Biochemist: How does a small helical binder grip a site that mixes greasy helical surface with loops bearing charged side chains and backbone polar groups? The target is an HTH hxlR-type domain-containing protein from Pseudomonadota.

Target sequence: MTQPQTKYRSRCSIARTLDVLGDKWTLLVVRDLMWHGKHTFQELQASEEHIAANLLSERLKRLMALGLVAREAYQDRPVRYRYALTEEGRSLEALLLQIMGWGHAHLGGGLYDPQTGRTVAEAD

Starting minibinder, 73 residues: SKVRVATQNLRAALRMPENAGHEILTPAQVEFLRMLIADVRKAQRNSPATPAENREADDLIRFAERLIREAEQ

Predicted starting complex, target first:
Amino acid sequence: MTQPQTKYRSRCSIARTLDVLGDKWTLLVVRDLMWHGKHTFQELQASEEHIAANLLSERLKRLMALGLVAREAYQDRPVRYRYALTEEGRSLEALLLQIMGWGHAHLGGGLYDPQTGRTVAEAD
Amino acid sequence: SKVRVATQNLRAALRMPENAGHEILTPAQVEFLRMLIADVRKAQRNSPATPAENREADDLIRFAERLIREAEQ
């Protein structure tokens, strides 16, 4: 599948990555699909960061246009969708691990634990 | 304690979804786990913890290190 047409600010690879992924929500949606076991719109909207429905819809549409996410109907009446990362979408895991590692080391916070449904609390 | 928190973060990382039928860590996952193991060990050196907290940390590190060895074979 060819990449959708995207206008870039420059030829710098970091800048192009930010043009695609560099807002407050896109990588969190990828995180939820990759690690948090979330696949329906309702599940993704229930993230701790509380993304607005219109923003979530726009980000999923954009991720699908980029070939990083696909959706599949799992119910017909009414139609309901599950979202999943494509092979190319899953290639973002290494990038996301680097972001999480740097953030954890320098900005604090904790990791989300899918089994408890909570982010690990900071030490007192 | 700092040891308990660092151990909880290592545990959370070990529970991240790996449903694809592969039991082998990727190189990026190995690198990330090694960082968290180092955090646990640093906490153990620098902060008080109960014997139970240290034993739990040691057990979890041993488990994580086994997964890393399997991935690097």

Structural biologist: It has to cover the nonpolar surface while giving buried polar groups a partner. All the structures and outcomes here are computed, not measured.

Biochemist: In the binder's first helix, Ala12 rests against target Asp113. Does Ala12Lys strengthen or weaken the complex?

Structural biologist: It is predicted to weaken it greatly, leaving no reliable pose. Lysine could pair with aspartate, but probably lacks room here.

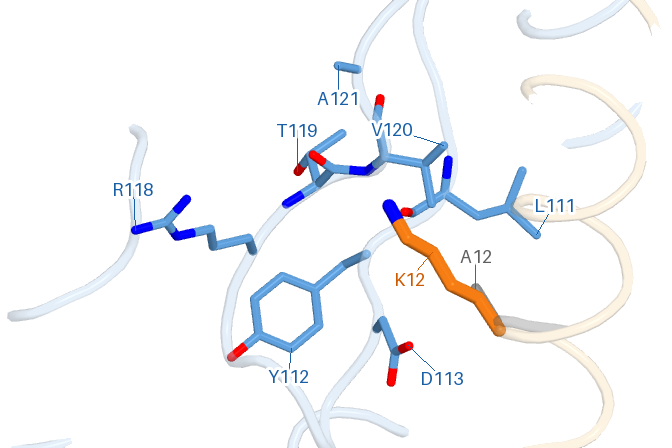
Ala12Lys overlaid on the earlier pose near target Leu111 and Asp113, with the old side chain gray, the new one orange and target residues blue. The close-ups each come from a single predicted structure, whose polar contacts are dashed; the discussion ignores those that don't recur across predictions.

Biochemist: Binder Val5 touches target Glu122 and Ala123, while Asn9 hydrogen-bonds to the Leu111 backbone and touches Val120. Would you expect Val5Ile/Asn9Gly to help engagement?

Structural biologist: No, it should hinder it severely, and the placement becomes uncertain. Glycine cannot make that side-chain bond, though this trial cannot separate the substitutions.

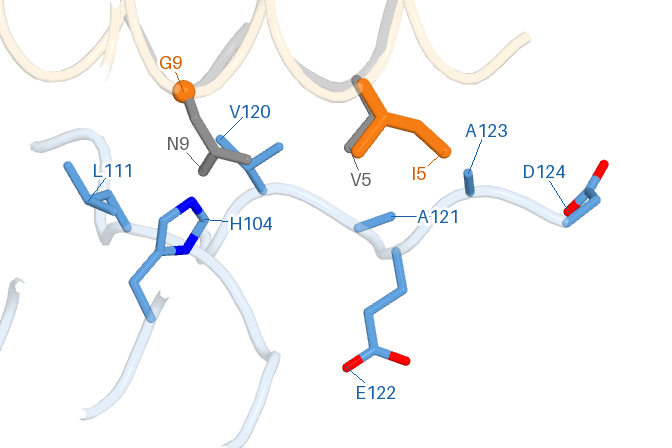
Val5Ile/Asn9Gly overlaid on the earlier pose near target Leu111, Val120 and Glu122.

Biochemist: Asp39, in the binder's second helix, hydrogen-bonds to target His104. Does Asp39Glu reduce binding?

Structural biologist: Yes, sharply in the prediction, with no dependable pose. The charge is unchanged, so the extra length may be responsible.

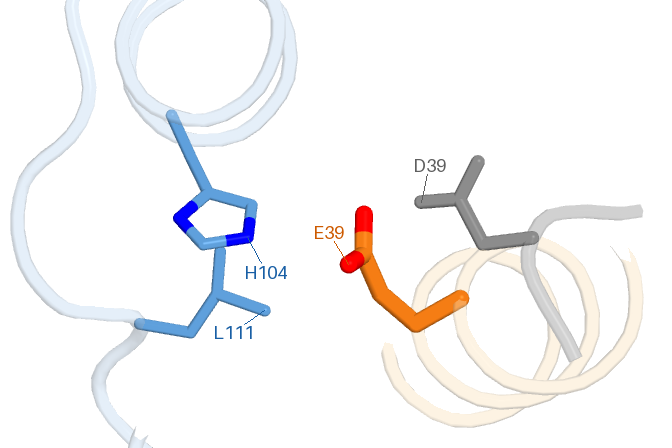
Asp39Glu near target His104 and Leu111.

Biochemist: Binder Arg15 forms a salt bridge with target Asp113 and a hydrogen bond with Gln115. What is the impact of Arg15Thr?

Structural biologist: Predicted binding strength falls steeply, and docking is uncertain. Short, neutral threonine presumably cannot replace arginine's reach and charge.

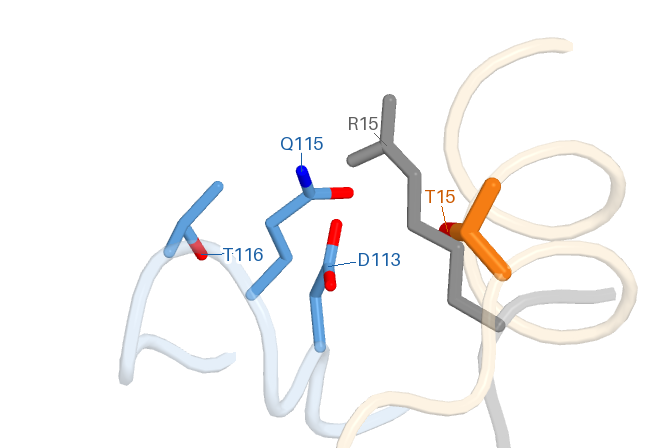
Arg15Thr overlaid on the earlier pose near target Asp113 and Gln115.

Biochemist: Binder Met35 lies against target Gly101 and His104, which Asp39 also contacts. Imagine Met35Ile/Asp39Glu. How would its affinity compare with the working design's?

Structural biologist: Predicted affinity is lower, again without a trustworthy pose. The drop is milder than with Asp39Glu alone, but that is thin evidence for isoleucine.

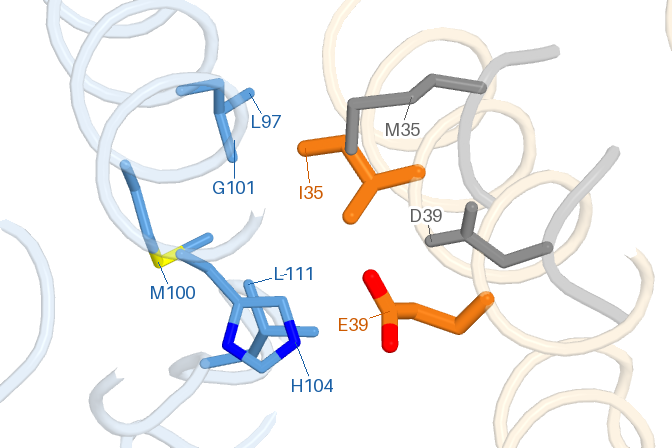
Met35Ile/Asp39Glu near target Gly101 and His104.

Biochemist: Does Val5Tyr, at the binder's contact with target Glu122 and Ala123, strengthen or weaken the complex?

Structural biologist: It weakens the modelled complex greatly, and no convincing pose emerges. The ring may be too bulky beside this loop.

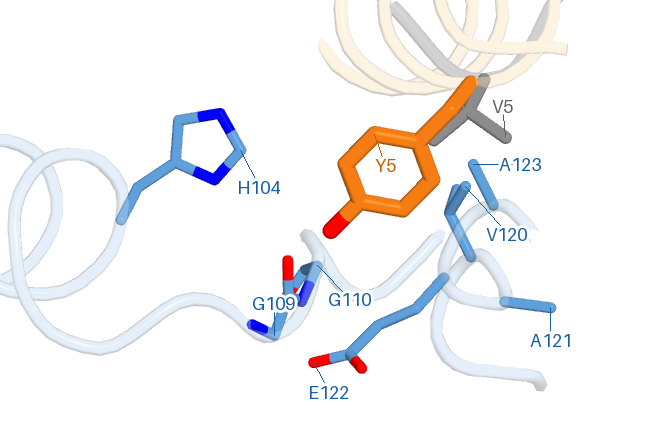
Val5Tyr overlaid on the earlier pose near target Glu122 and Ala123.

Biochemist: Binder Ala13 only grazes target Leu111. Would you expect Val5Ile/Ala13Leu, which also changes that valine, to help?

Structural biologist: No, it should hinder engagement badly, and the pose is unreliable. Added bulk could be the cause, at either position or both.

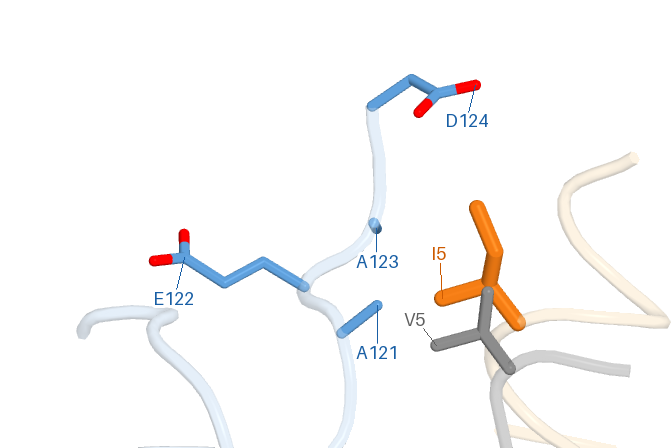
The Val5Ile substitution near target Glu122 and Ala123.

Biochemist: Does Asn9Arg, replacing the binder's hydrogen-bond partner for the target Leu111 backbone, reduce binding?

Structural biologist: Yes, predicted binding drops heavily, with no settled placement. Arginine donates hydrogen bonds too, but probably overshoots a spot that fits asparagine.

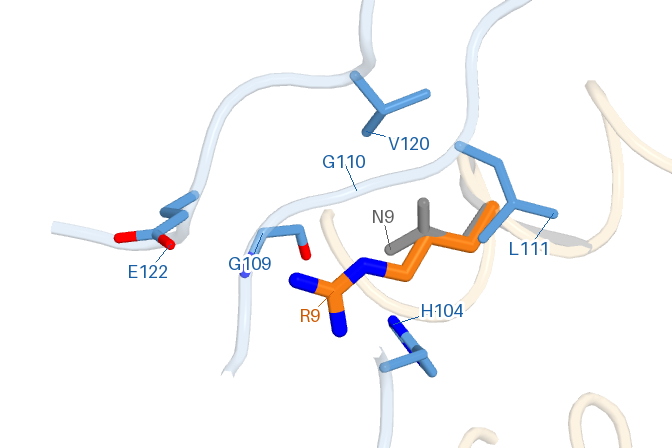
Asn9Arg overlaid on the earlier pose near target Leu111 and Val120.

Biochemist: Pro17, in the binder's first helix, has no consistent target contact. What does Pro17Ala do to binding strength?

Structural biologist: Predicted strength increases, making this the working design. Ala17 makes no consistent contact either, but binder Ala12 now packs against target Leu111, and Arg15 against Asp113 and Pro114. Removing proline may let the helix settle better. Asp39's bond to His104 disappears, so that bond seems dispensable.

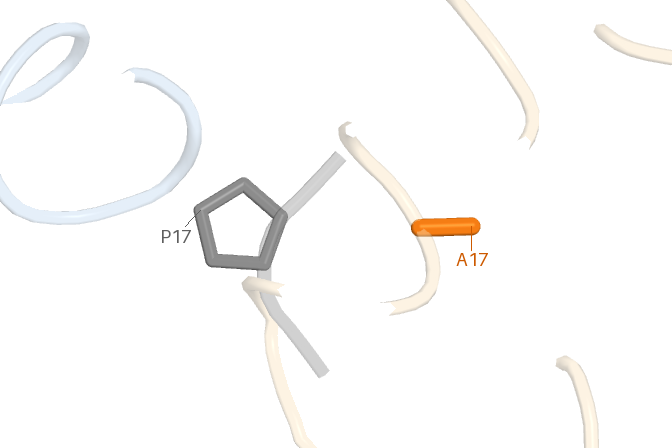
Pro17Ala, with the old binder overlaid on the new pose and no target residue close enough to draw.

Biochemist: Phe63, in the binder's third helix, also lacks a steady target contact. How would a Phe63Asp version compare?

Structural biologist: Predicted affinity is roughly unchanged. Aspartate makes no steady contact either, which probably explains the tolerance. The working design keeps Phe63.

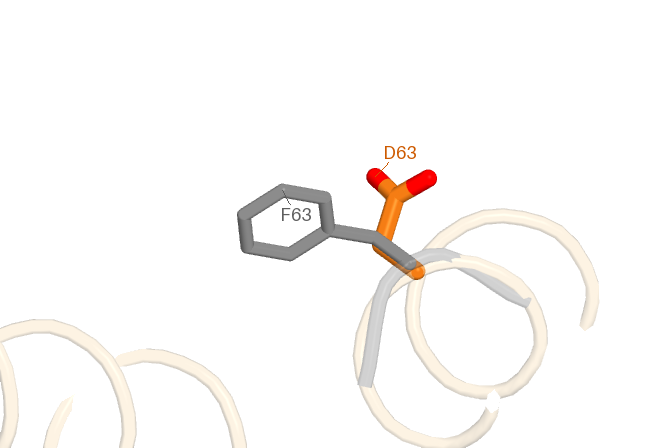
Phe63Asp, with no target residue close enough to draw.

Biochemist: Binder Met16 nestles against target Trp35, Met100, Leu111 and Pro114. Does Met16Ile strengthen or weaken the complex?

Structural biologist: The prediction is that it weakens it. Isoleucine keeps the other contacts but loses Leu111, as does Ala12. Binder Asn19 gains Pro114 and the Ala20 backbone bonds to Arg90, without compensating. Methionine's flexible, unbranched chain likely fits better.

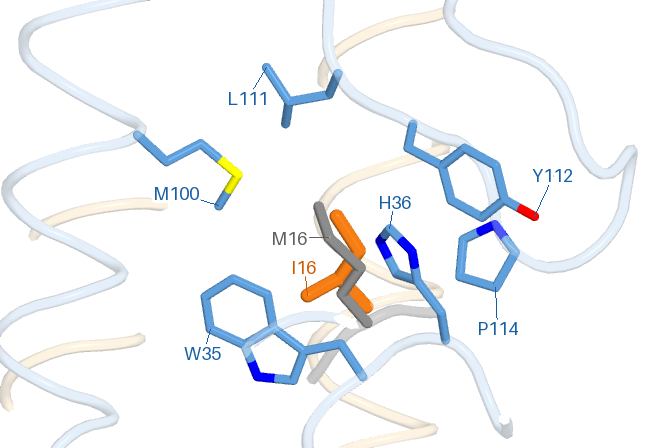
Met16Ile near target Trp35, Met100, Leu111 and Pro114.

Biochemist: Binder Ala12 now sits against both target Leu111 and Asp113. Would you expect Ala12Val to help?

Structural biologist: No, it should hinder engagement considerably. Valine keeps both neighbors, and contacts appear elsewhere, including a bond from binder Gln8 to Asp113. But Arg15 loses its packing on Asp113 and Pro114, and Val5 loses Ala123. As with lysine, I infer that extra bulk disturbs the helix's seating.

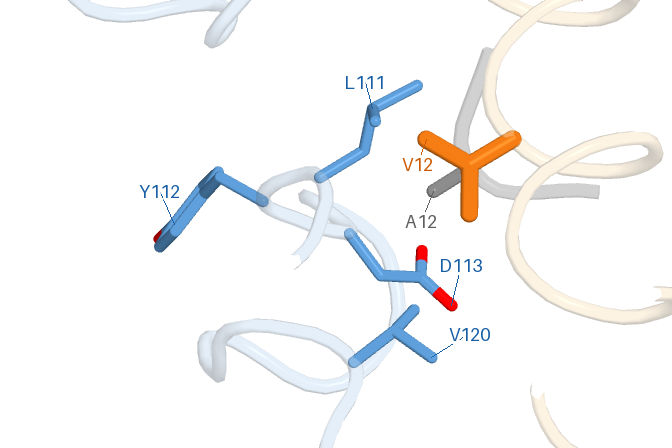
Ala12Val near target Leu111 and Asp113.

Biochemist: Does Ala12His/Met16Phe, changing both those binder contacts with target Leu111, reduce binding?

Structural biologist: Yes, drastically in the model, which finds no credible pose. Crowding would fit the other substitutions at position 12, but neither ring is tested alone.

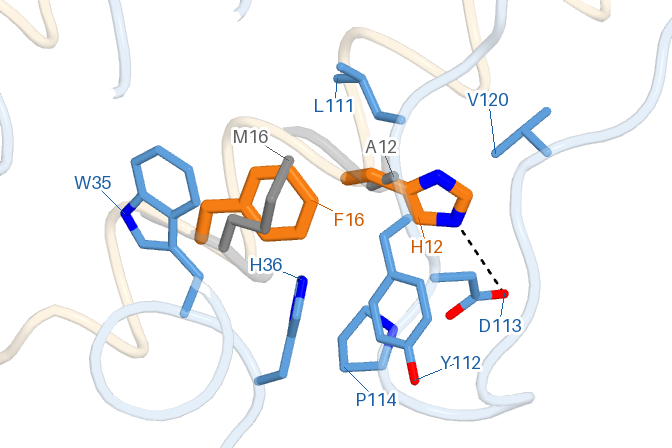
Ala12His/Met16Phe near target Trp35, Leu111 and Asp113.

Biochemist: Binder Gln8 touches target Val120, while Ala17 has no steady partner. What is the impact of Gln8Ala/Ala17Leu?

Structural biologist: Predicted binding strength increases, and both substitutions enter the working design. Ala8 still touches Val120, and Leu17 brushes Trp35, Glu93 and Leu97. Binder Val5 gains packing on Glu122, and Met16 on His36. The fit may be snugger, but neither substitution can be credited alone.

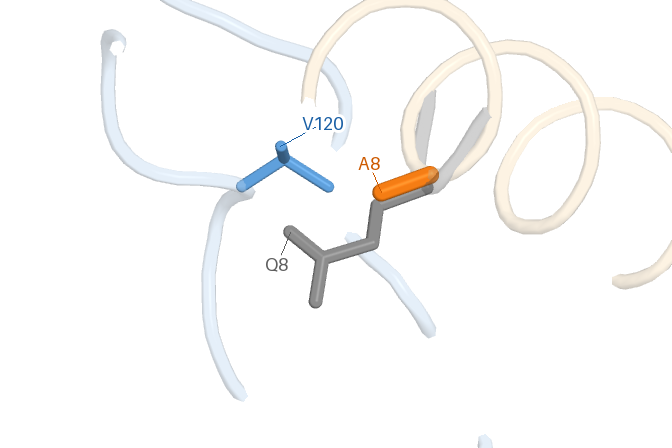
The Gln8Ala substitution beside target Val120.

Biochemist: Binder Asn9 still bonds to the target Leu111 backbone and touches Val120. Imagine Asn9Gly by itself. How would affinity compare?

Structural biologist: Predicted affinity is far lower. Glycine hardly reaches either residue, and Val5 trades Ala123 for Ala121. The lost hydrogen bond probably matters, and glycine may also loosen the helix.

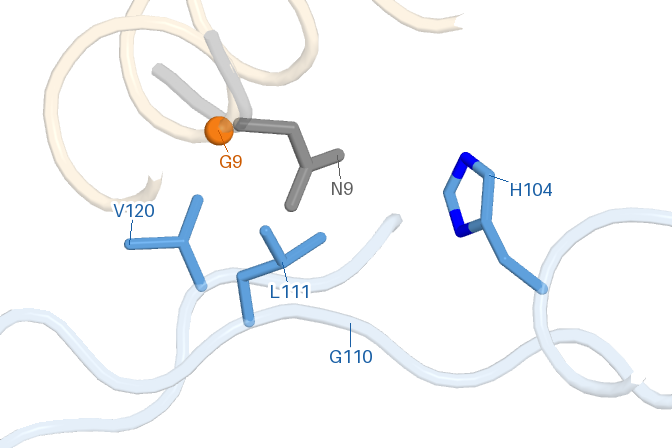
Asn9Gly near target Leu111 and Val120.

Biochemist: Binder Asn19 packs against target Trp35 and hydrogen-bonds to its backbone. Does Asn19Asp strengthen or weaken the complex?

Structural biologist: It weakens the predicted complex greatly. Asp19 holds no steady contact, binder Met16 loses His36, and binder His22 loses its bond to Glu93. Asparagine likely donates to a backbone carbonyl, which charged aspartate cannot do.

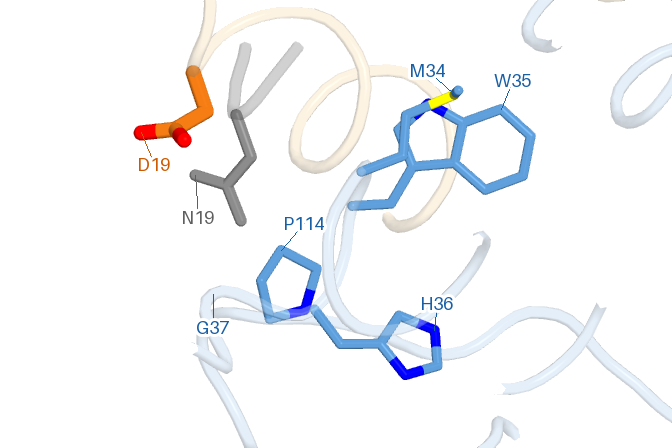
Asn19Asp near target Trp35 and His36.

Biochemist: Which design comes out best overall?

Structural biologist: The one carrying Gln8Ala/Pro17Leu relative to the start. It is predicted to be far better, with a confidently modelled interface.

Final sequence: SKVRVATANLRAALRMLENAGHEILTPAQVEFLRMLIADVRKAQRNSPATPAENREADDLIRFAERLIREAEQ

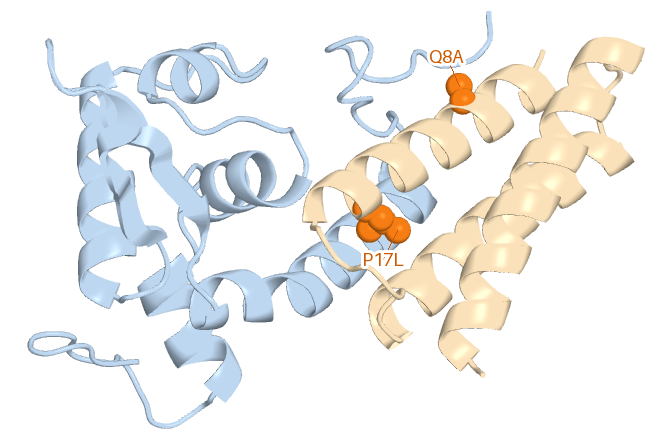
The whole final complex, with the target pale blue, the binder pale orange and side chains that differ from the start as orange spheres.

Biochemist: So what does this target want from a binder?

Structural biologist: The predictions favor a closely fitted first helix. That means asparagines at binder positions 9 and 19 to bond with the target backbone at Leu111 and Trp35, arginine at 15 for Asp113 and Gln115, and flexible methionine at 16 against Trp35, Met100 and Leu111. Position 12 should stay as small as alanine, and position 5 compact like valine. Alanine at 8 with leucine at 17 is the favored pairing.

In the second helix, binder Phe32 covers target Leu97, Met100, Gly101 and Leu111, while Gln29 and Glu31 bond to Glu93 and Gln98, though no trial varies them. The predictions argue against proline at 17, bulk at 12, tyrosine at 5, branching at 16, glutamate at 39, and giving up either asparagine or the arginine.